Side-chain changes in a minibinder for a NIPSNAP domain-containing protein

The target was a NIPSNAP domain-containing protein from Actinomycetes.

Target sequence: MTSASLCCPIVELRQYTVHANRRDDLITLFDREFVETQEVLGMRLIGQFRDLDRPDRFVWIRGFADMPTRMEALTAFYSGPVWKQHGAAANVTMIDVDDVHLLHPVDDGAGFPFPGVGEPVERPPADATLTPSSRVEVIVCPVDGDLDEFGRFFAAEVEPQLGGTPLARLETDPSPNTYPALPVRPDENAYVRVARFDDADTYAEYRAARERRPELRAELAKRLTGPPAVLRLAPTARSLLR

Starting binder sequence: GNMTREELEELARELVEEFKAEKRRNGEEPSEEDFRDFLINAYFELRFEHPELDKEAWDEFKELLKEFLRE

Computed backbone of the complex, before any changes:
């Protein structure tokens, strides 16, 4: 067993809306130029994904050691030479990049099973295009009330009935946003579950089984301010979570 | 430094004037797509030069751009 538990103390789940037919342009640029170049500045690029339901949505997850180092890393990257060289090409693909959840693991063992900021990781080459067969699901629950209480409920009553490999259990980080140029969702109170499936068929079976459990949806609904958002994702070639 | 609201307005006016001047130099009439792209790109190109400005300030900036484009 090799668990690199607790990646990372601060996590961003980012959902970009891009121009029609420009998502793969952004992914090619991002996977080539923006992964290691962010990591050398104190970030962990946890994953990059295509949204399978919305072809205009690019989703990615990054982590940080804490809020102060997040501010420093973002400042260094967006004022640095890589962004100066490649940022314009990224910007022309984008419509809205402000849909961001600022999160942290619900407890010490709830982070992603990857090495933390600064630790070496292996990825396919920068020009890799072979997409993994895996699927990733992100469930964002808008919680009504206490996040700790909801997290205990979810772990005790929901997780045993779900499936897949739960990789991370996260909740809204209440810290003020110290880098305003990159907005985050205001006034959020969310619980977020991330899970991976070996392939599309396994994921389809999991989805079908869940759709046959209306009582679970009803129990969740009692504790939420609205329906969960469910992201159905396929990793890019260079995603660490793949 | 923090950019004042007056400085933000002045920047918006300068960008619109430059956009219109570029179109005139090229002998072009701006399309609706040109206007939408101008608004999006102005925000994306400038936000990291003024990282202290939040989303509300940039939403106001976009409205100023739209107003000056109509002038």
């Amino acid at each position: 067993m090799t668990s690199a538990s607790l990646c990372c103390p601060i996590v961003e789940l980012r959902q970009y809306t891009v121009h029609a037919n420009r998502r793969d342009d952004l992914i090619t640029l991002f996977d080539r130029e923006f992964v290691e170049t962010q990591e050398v500045l104190g970030m962990r690029l946890i994953g990059q994904f295509r949204d399978l339901d919305r072809p205009d949505r690019f989703v990615w997850i990054r982590g940080f050691a804490d809020m102060p180092t997040r501010m420093e890393a973002l400042t260094a990257f967006y004022s640095g030479p890589v962004w100066k060289q490649h940022g314009a090409a990224a910007n022309v693909t984008m419509i809205d990049v402000d849909d961001v959840h600022l999160l942290h693991p619900v407890d010490d063992g709830a982070g992603f099973p990857f090495p933390g900021v600064g630790e070496p990781v292996e990825r396919p080459p920068a020009d890799a295009t072979l997409t993994p067969s895996s699927r990733v699901e992100v469930i964002v629950c808008p919680v009504d009330g206490d996040l700790d209480e909801f997290g205990r409920f979810f772990a005790a009553e929901v997780e045993p009935q779900l499936g897949g490999t739960p990789l991370a259990r996260l909740e809204t980080d209440p810290s003020p946003n110290t880098y305003p140029a990159l907005p985050v969702r205001p006034d959020e109170n969310a619980y977020v579950r991330v899970a991976r499936f070996d392939d599309a068929d396994t994921y389809a079976e999991y989805r079908a089984a869940r759709e046959r459990r209306p009582e679970l949806r009803a129990e969740l609904a009692k504790r939420l301010t609205g329906p969960p958002a469910v992201l159905r994702l396929a990793p890019t070639a260079r995603s660490l979570l793949r | 430094g923090n950019m004042t609201r007056e400085e933000l307005e002045e920047l918006a006016r300068e960008l619109v004037e430059e956009f219109k001047a570029e179109k005139r130099r090229n002998g072009e009439e701006p399309s609706e797509e040109d206007f939408r792209d101008f608004l999006i790109n102005a925000y994306f190109e400038l936000r990291f030069e003024h990282p202290e400005l939040d989303k509300e300030a940039w939403d106001e900036f976009k409205e100023l751009l739209k107003e000056f484009l109509r002038e």

All structures and binding effects described here were computed, and none was measured.

The first candidate carried p.Arg47Lys in the binder's second helix, a change predicted to weaken binding. Arg47 had only grazed target Val97, Asp98, Ala181 and Leu182. The lysine lay against Ala181 and hydrogen-bonded to its backbone, while binder Phe48 lost its contact with that alanine. Other contacts formed along the helix, so the structure gave no clear reason for the result. Arg47 was kept.

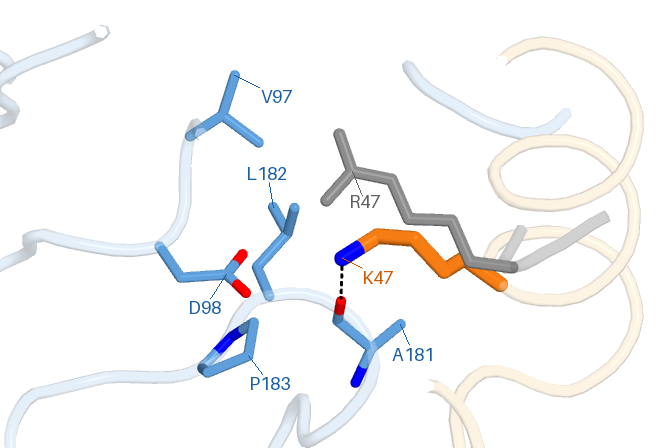
The p.Arg47Lys change, with the old side chain in gray, the new one in orange, and target Val97, Asp98, Ala181, Leu182 and Pro183 in blue. The close-ups each come from a single predicted structure, whose polar contacts are dashed; the discussion ignores those that don't recur across predictions.

Combining p.Tyr43Gln and p.Arg47Val was strongly disfavored by the calculation. Binder Tyr43 had hydrogen-bonded to target Asp98, with binder Arg47 nearby, but the candidate could not be placed reliably on the target. The shorter side chains may have fallen short of this patch, although neither could be blamed separately.

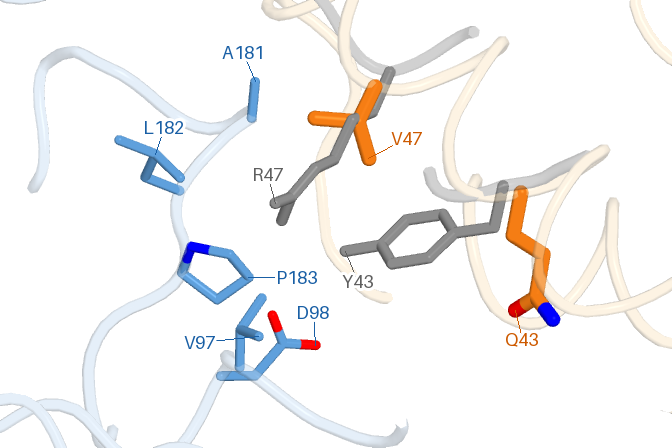
The p.Tyr43Gln and p.Arg47Val changes, laid onto the earlier design's pose near target Val97, Asp98 and Ala181.

The change p.Glu52Asn, in the loop after the binder's second helix, was predicted to strengthen binding greatly. Glu52 had just brushed target Pro180, and the asparagine had no lasting partner, but the binder shifted. Its Asp37 and Ile40 settled against target Val92 and Asn91, respectively, and its Arg36 approached the similarly charged target Arg22. Binder Phe48 and Pro51 left target Tyr179, and Pro51 lost its backbone hydrogen bond to target Ala181. Removing the loop's negative charge may have allowed a better overall fit. This candidate became the best design so far.

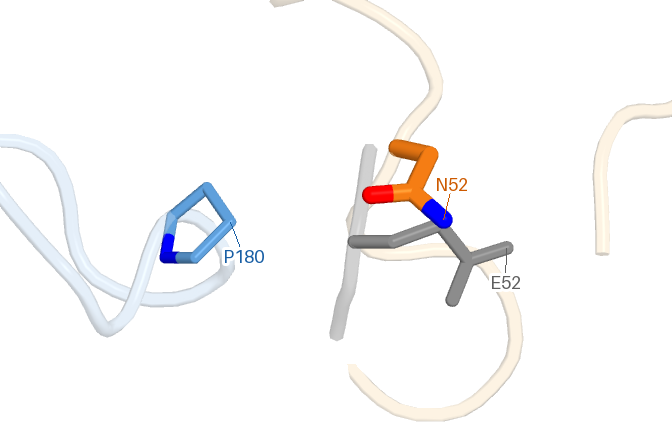
The p.Glu52Asn change beside target Pro180.

Adding p.Trp58Tyr in the third helix left predicted affinity about the same. The tryptophan had rested on target Ala181 and Pro183, whereas the smaller tyrosine reached only Ala181. Binder Arg47 gained contact with that alanine, and binder Pro51 exchanged its packing there for a backbone hydrogen bond and contact with target Tyr179. These gains and losses may have balanced, and the best design so far was unchanged.

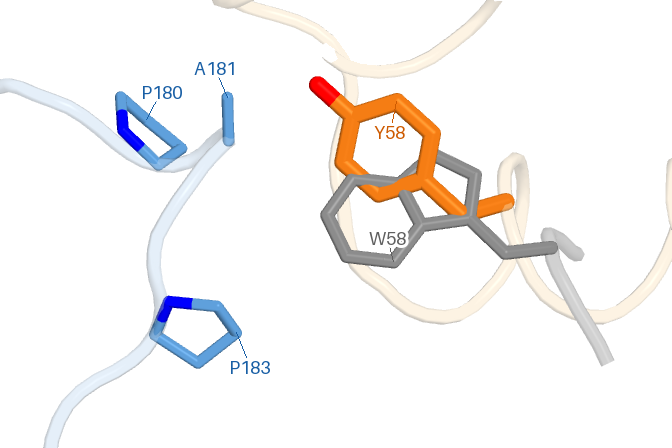
The p.Trp58Tyr change with target Pro180, Ala181 and Pro183.

Predicted affinity was much lower with p.Asp37Glu and p.Ile40Leu, both in the second helix. Binder Asp37 had formed a salt bridge with target Arg22, which the longer glutamate did not retain despite having the same charge. Binder Ile40 had touched target Asn91 and Val92, whereas leucine, which branches farther from the backbone, touched only Val92. Side-chain shape therefore seemed to matter here, although the two effects could not be separated. Both changes were discarded.

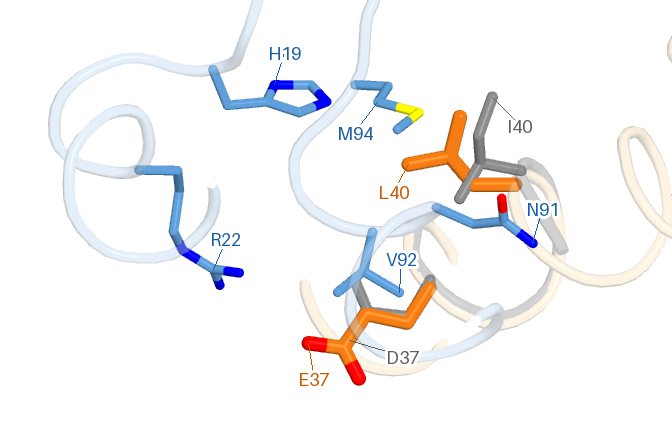
The p.Asp37Glu and p.Ile40Leu changes near target Arg22, Asn91 and Val92.

A candidate with p.Phe48Leu, farther along the same helix, was predicted to bind far more weakly. The phenylalanine had nestled among target Tyr78, Trp83, Ala181 and Leu182, while leucine kept only Tyr78. Binder Phe44 picked up contacts with Tyr78 and Trp83 but lost those with target Met94 and Val97. This suggested that the hydrophobic site needed a broad aromatic ring and that a neighbor could not make up for its absence. Phe48 stayed.

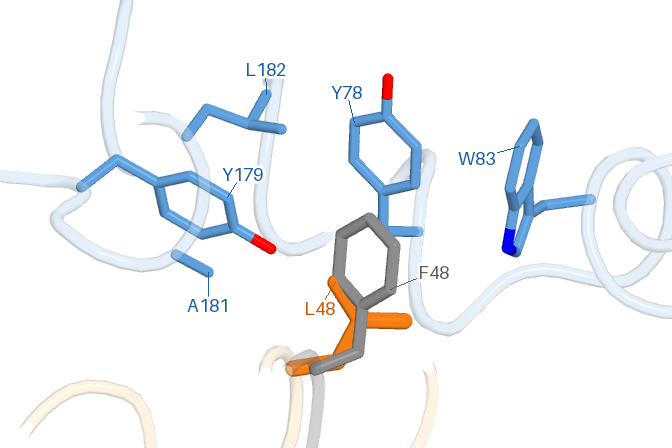
The p.Phe48Leu change among target Tyr78, Trp83, Tyr179, Ala181 and Leu182.

The next change, p.Asn41Gln in the second helix, was expected to hurt binding severely. Binder Asn41 had sat against target Ala88 and hydrogen-bonded to target Asn91. With glutamine, no dependable bound arrangement emerged. Since glutamine offers the same amide on a chain one carbon longer, the likely problem was excess length at a close-fitting site. The asparagine was retained.

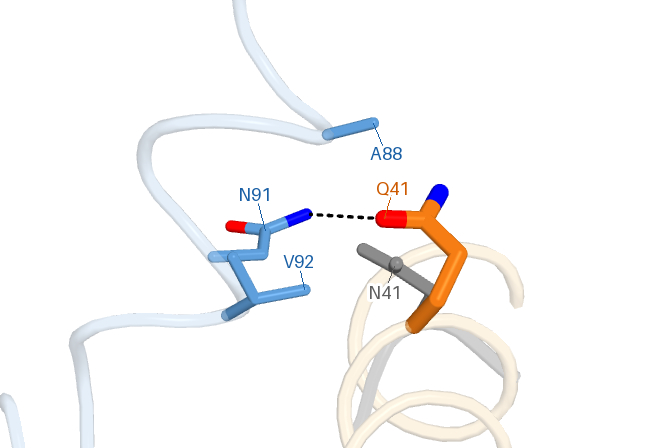
The p.Asn41Gln change with target Ala88, Asn91 and Val92.

The pair p.Arg36Leu and p.Asp37Phe was predicted to weaken binding greatly. Replacing binder Arg36 removed a positive charge close to target Arg22, which might have relieved repulsion, but replacing binder Asp37 removed that arginine's salt-bridge partner. Hydrophobic side chains may have suited this charged patch poorly. The candidate's placement was too uncertain to show new contacts, and it was dropped.

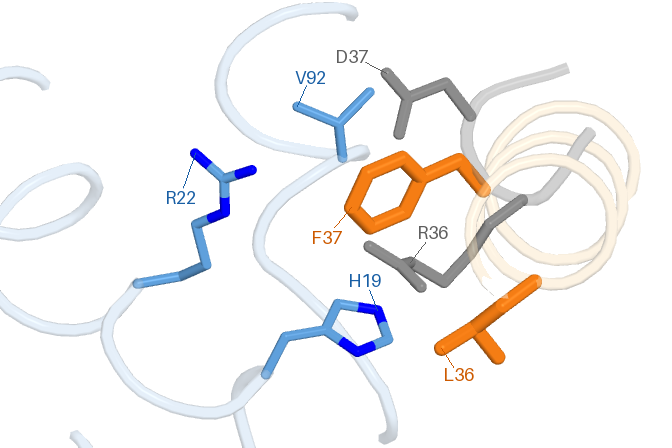
The p.Arg36Leu and p.Asp37Phe changes near target His19, Arg22 and Val92.

With p.Asp37Gly and p.Arg47Pro, predicted affinity was again far lower. In the best design so far, binder Arg47 formed a salt bridge with target Asp98 and a hydrogen bond to the backbone of target Ala181. The candidate gave up this side chain along with the aspartate facing target Arg22, and yielded no trustworthy complex. Glycine and proline also tend to destabilize helices, so the second helix itself may have suffered. Neither was kept.

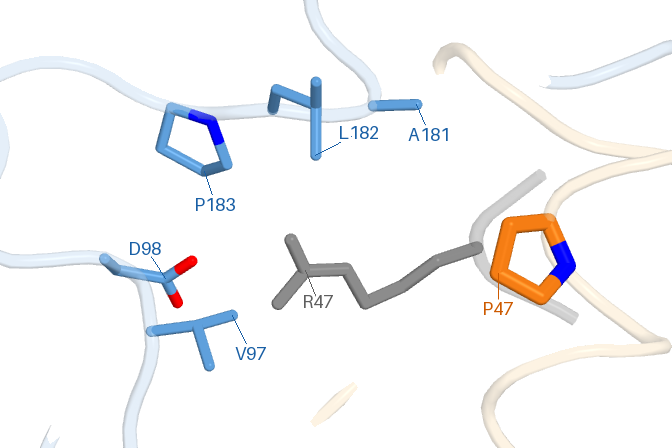
The p.Arg47Pro change, superimposed on the earlier design's pose beside target Asp98, Ala181 and Leu182.

On its own, p.Asp37Ser was heavily disfavored by the calculation. The short, neutral serine lost the salt bridge to target Arg22 and scarcely reached target Val92, and binder Phe44 lost contact with target Met94. This single change showed that binder Asp37 mattered in its own right in the predictions, probably through both charge and fit, and the aspartate remained.

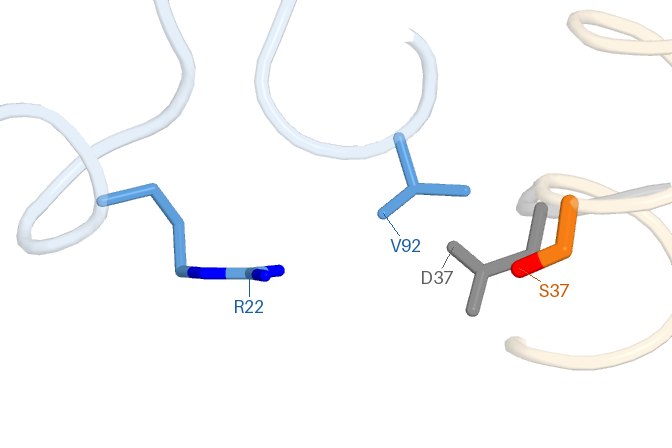
The p.Asp37Ser change with target Arg22 and Val92.

Together, p.Asp37Asn and p.Arg47Phe were expected to hurt binding a great deal. Asparagine resembles aspartate in size but lacks the charge to pair with target Arg22, and phenylalanine cannot supply arginine's polar bonds to target Asp98 and Ala181. Those losses were a plausible cause, though the calculation found no convincing binding position in which to check them. The candidate was set aside.

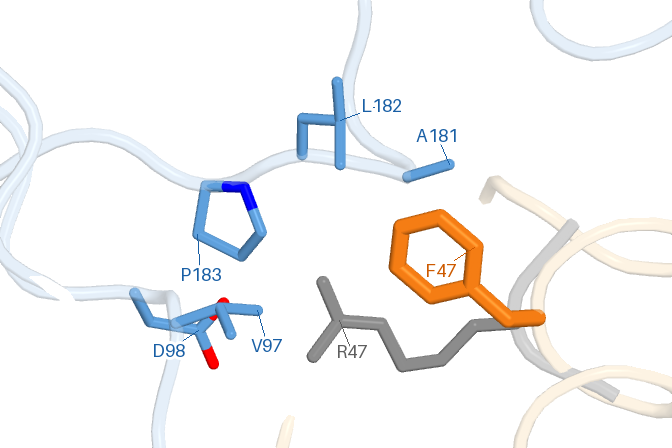
The p.Arg47Phe change, overlaid on the earlier design's pose near target Val97, Asp98 and Ala181.

A candidate combining p.Asn52Phe with p.Trp58Tyr was predicted to bind more tightly. Where binder Asn52 had lacked a stable partner, phenylalanine lay against target Met71 and Tyr179, whose largely nonpolar side chains suit an aromatic ring. Binder Tyr58 touched target Ala181 but not Pro183, binder Pro51 regained its backbone hydrogen bond to Ala181, and binder Lys55 lost a salt bridge with target Asp98. Because p.Trp58Tyr alone had restored the same hydrogen bond without a predicted benefit, the gain most likely came from Phe52. Both changes entered the best design so far.

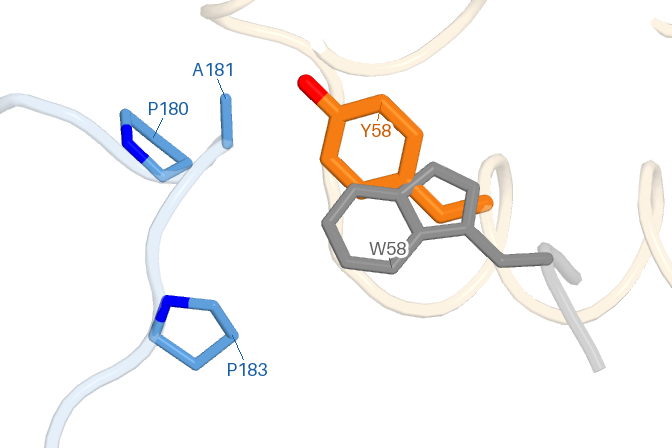
The p.Trp58Tyr change beside target Pro180, Ala181 and Pro183.

Introducing p.Ile40Arg and p.Phe48His into that design was predicted to weaken binding sharply. The arginine lost isoleucine's contact with target Val92, although it reached target Ile95 and hydrogen-bonded to the backbone there and at Met94. The smaller, more polar histidine kept target Tyr78 and Trp83 but lost Ala181 and Leu182. The new hydrogen bonds apparently did not repay the lost hydrophobic packing. Either change could have been responsible, and neither was carried forward.

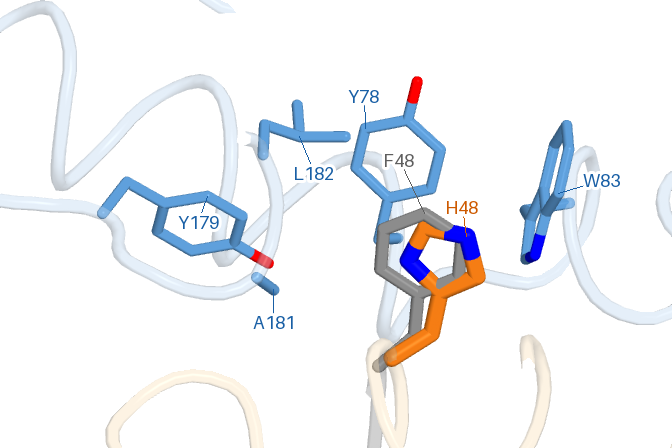
The p.Phe48His change among target Tyr78, Trp83, Ala181 and Leu182.

The changes p.Leu11Ile and p.Lys62Leu, in the first and third helices, made essentially no difference to predicted affinity. Neither position engaged the target consistently, before or after. Elsewhere, binder Phe48 gained contact with target Tyr179 and binder Arg36 no longer lay close to target Arg22, without evident benefit. The best design so far stood.

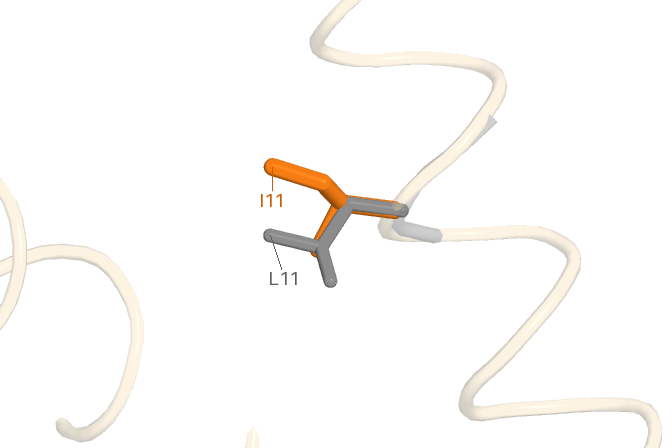
The p.Leu11Ile change, with no target residue near enough to be drawn.

The change p.Lys23Ala, in the first helix, was expected neither to help nor to hurt. Both lysine and alanine lacked persistent contact with the target, which probably explained why the lost charge and length mattered so little. The change was not adopted.

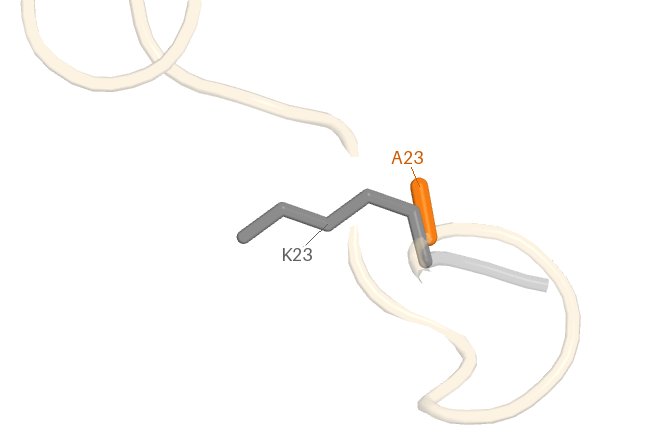
The p.Lys23Ala change, with no target residue within drawing range.

The best design overall was the candidate that combined Phe52 and Tyr58, differing from the start by p.Glu52Phe and p.Trp58Tyr. It was predicted to bind far more tightly than the starting binder, and its interface was modelled with confidence.

Final binder sequence: GNMTREELEELARELVEEFKAEKRRNGEEPSEEDFRDFLINAYFELRFEHPFLDKEAYDEFKELLKEFLRE

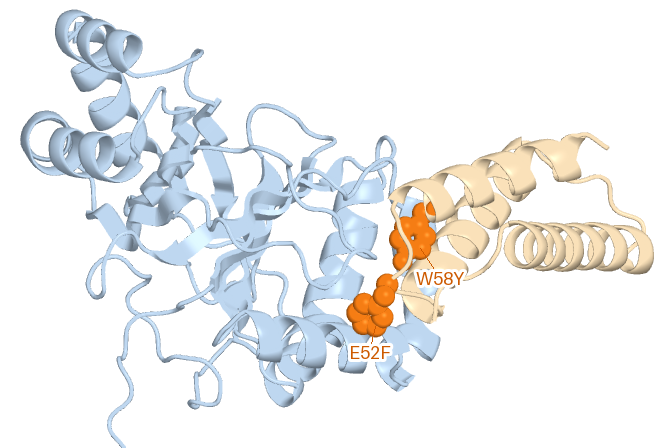
The whole final complex, with the target in pale blue, the binder in pale orange, and the side chains from p.Glu52Phe and p.Trp58Tyr as orange spheres.

Against this target, the predictions favored an interface carried by the binder's second helix and the following loop. They preferred phenylalanine at binder position 48, against target Tyr78, Trp83, Ala181 and Leu182, and at position 52, against target Met71 and Tyr179. Binder Phe44 and Pro51 added packing but were never varied, and position 58 accepted either tryptophan or tyrosine.

Around these contacts, the predictions favored a short amide at binder position 41 for target Asn91, and arginine at 47 for target Asp98 and Ala181. Aspartate was preferred at binder position 37, beside target Val92, although its salt bridge to target Arg22 was not evident in the final model. Binder Ile40 also appeared worth keeping, though it was only replaced alongside other changes. The calculations argued against glutamate at binder position 52, smaller side chains at 48, and helix-breaking residues in the second helix, and even the close substitutions of glutamine at 41 and lysine at 47 were predicted to weaken binding.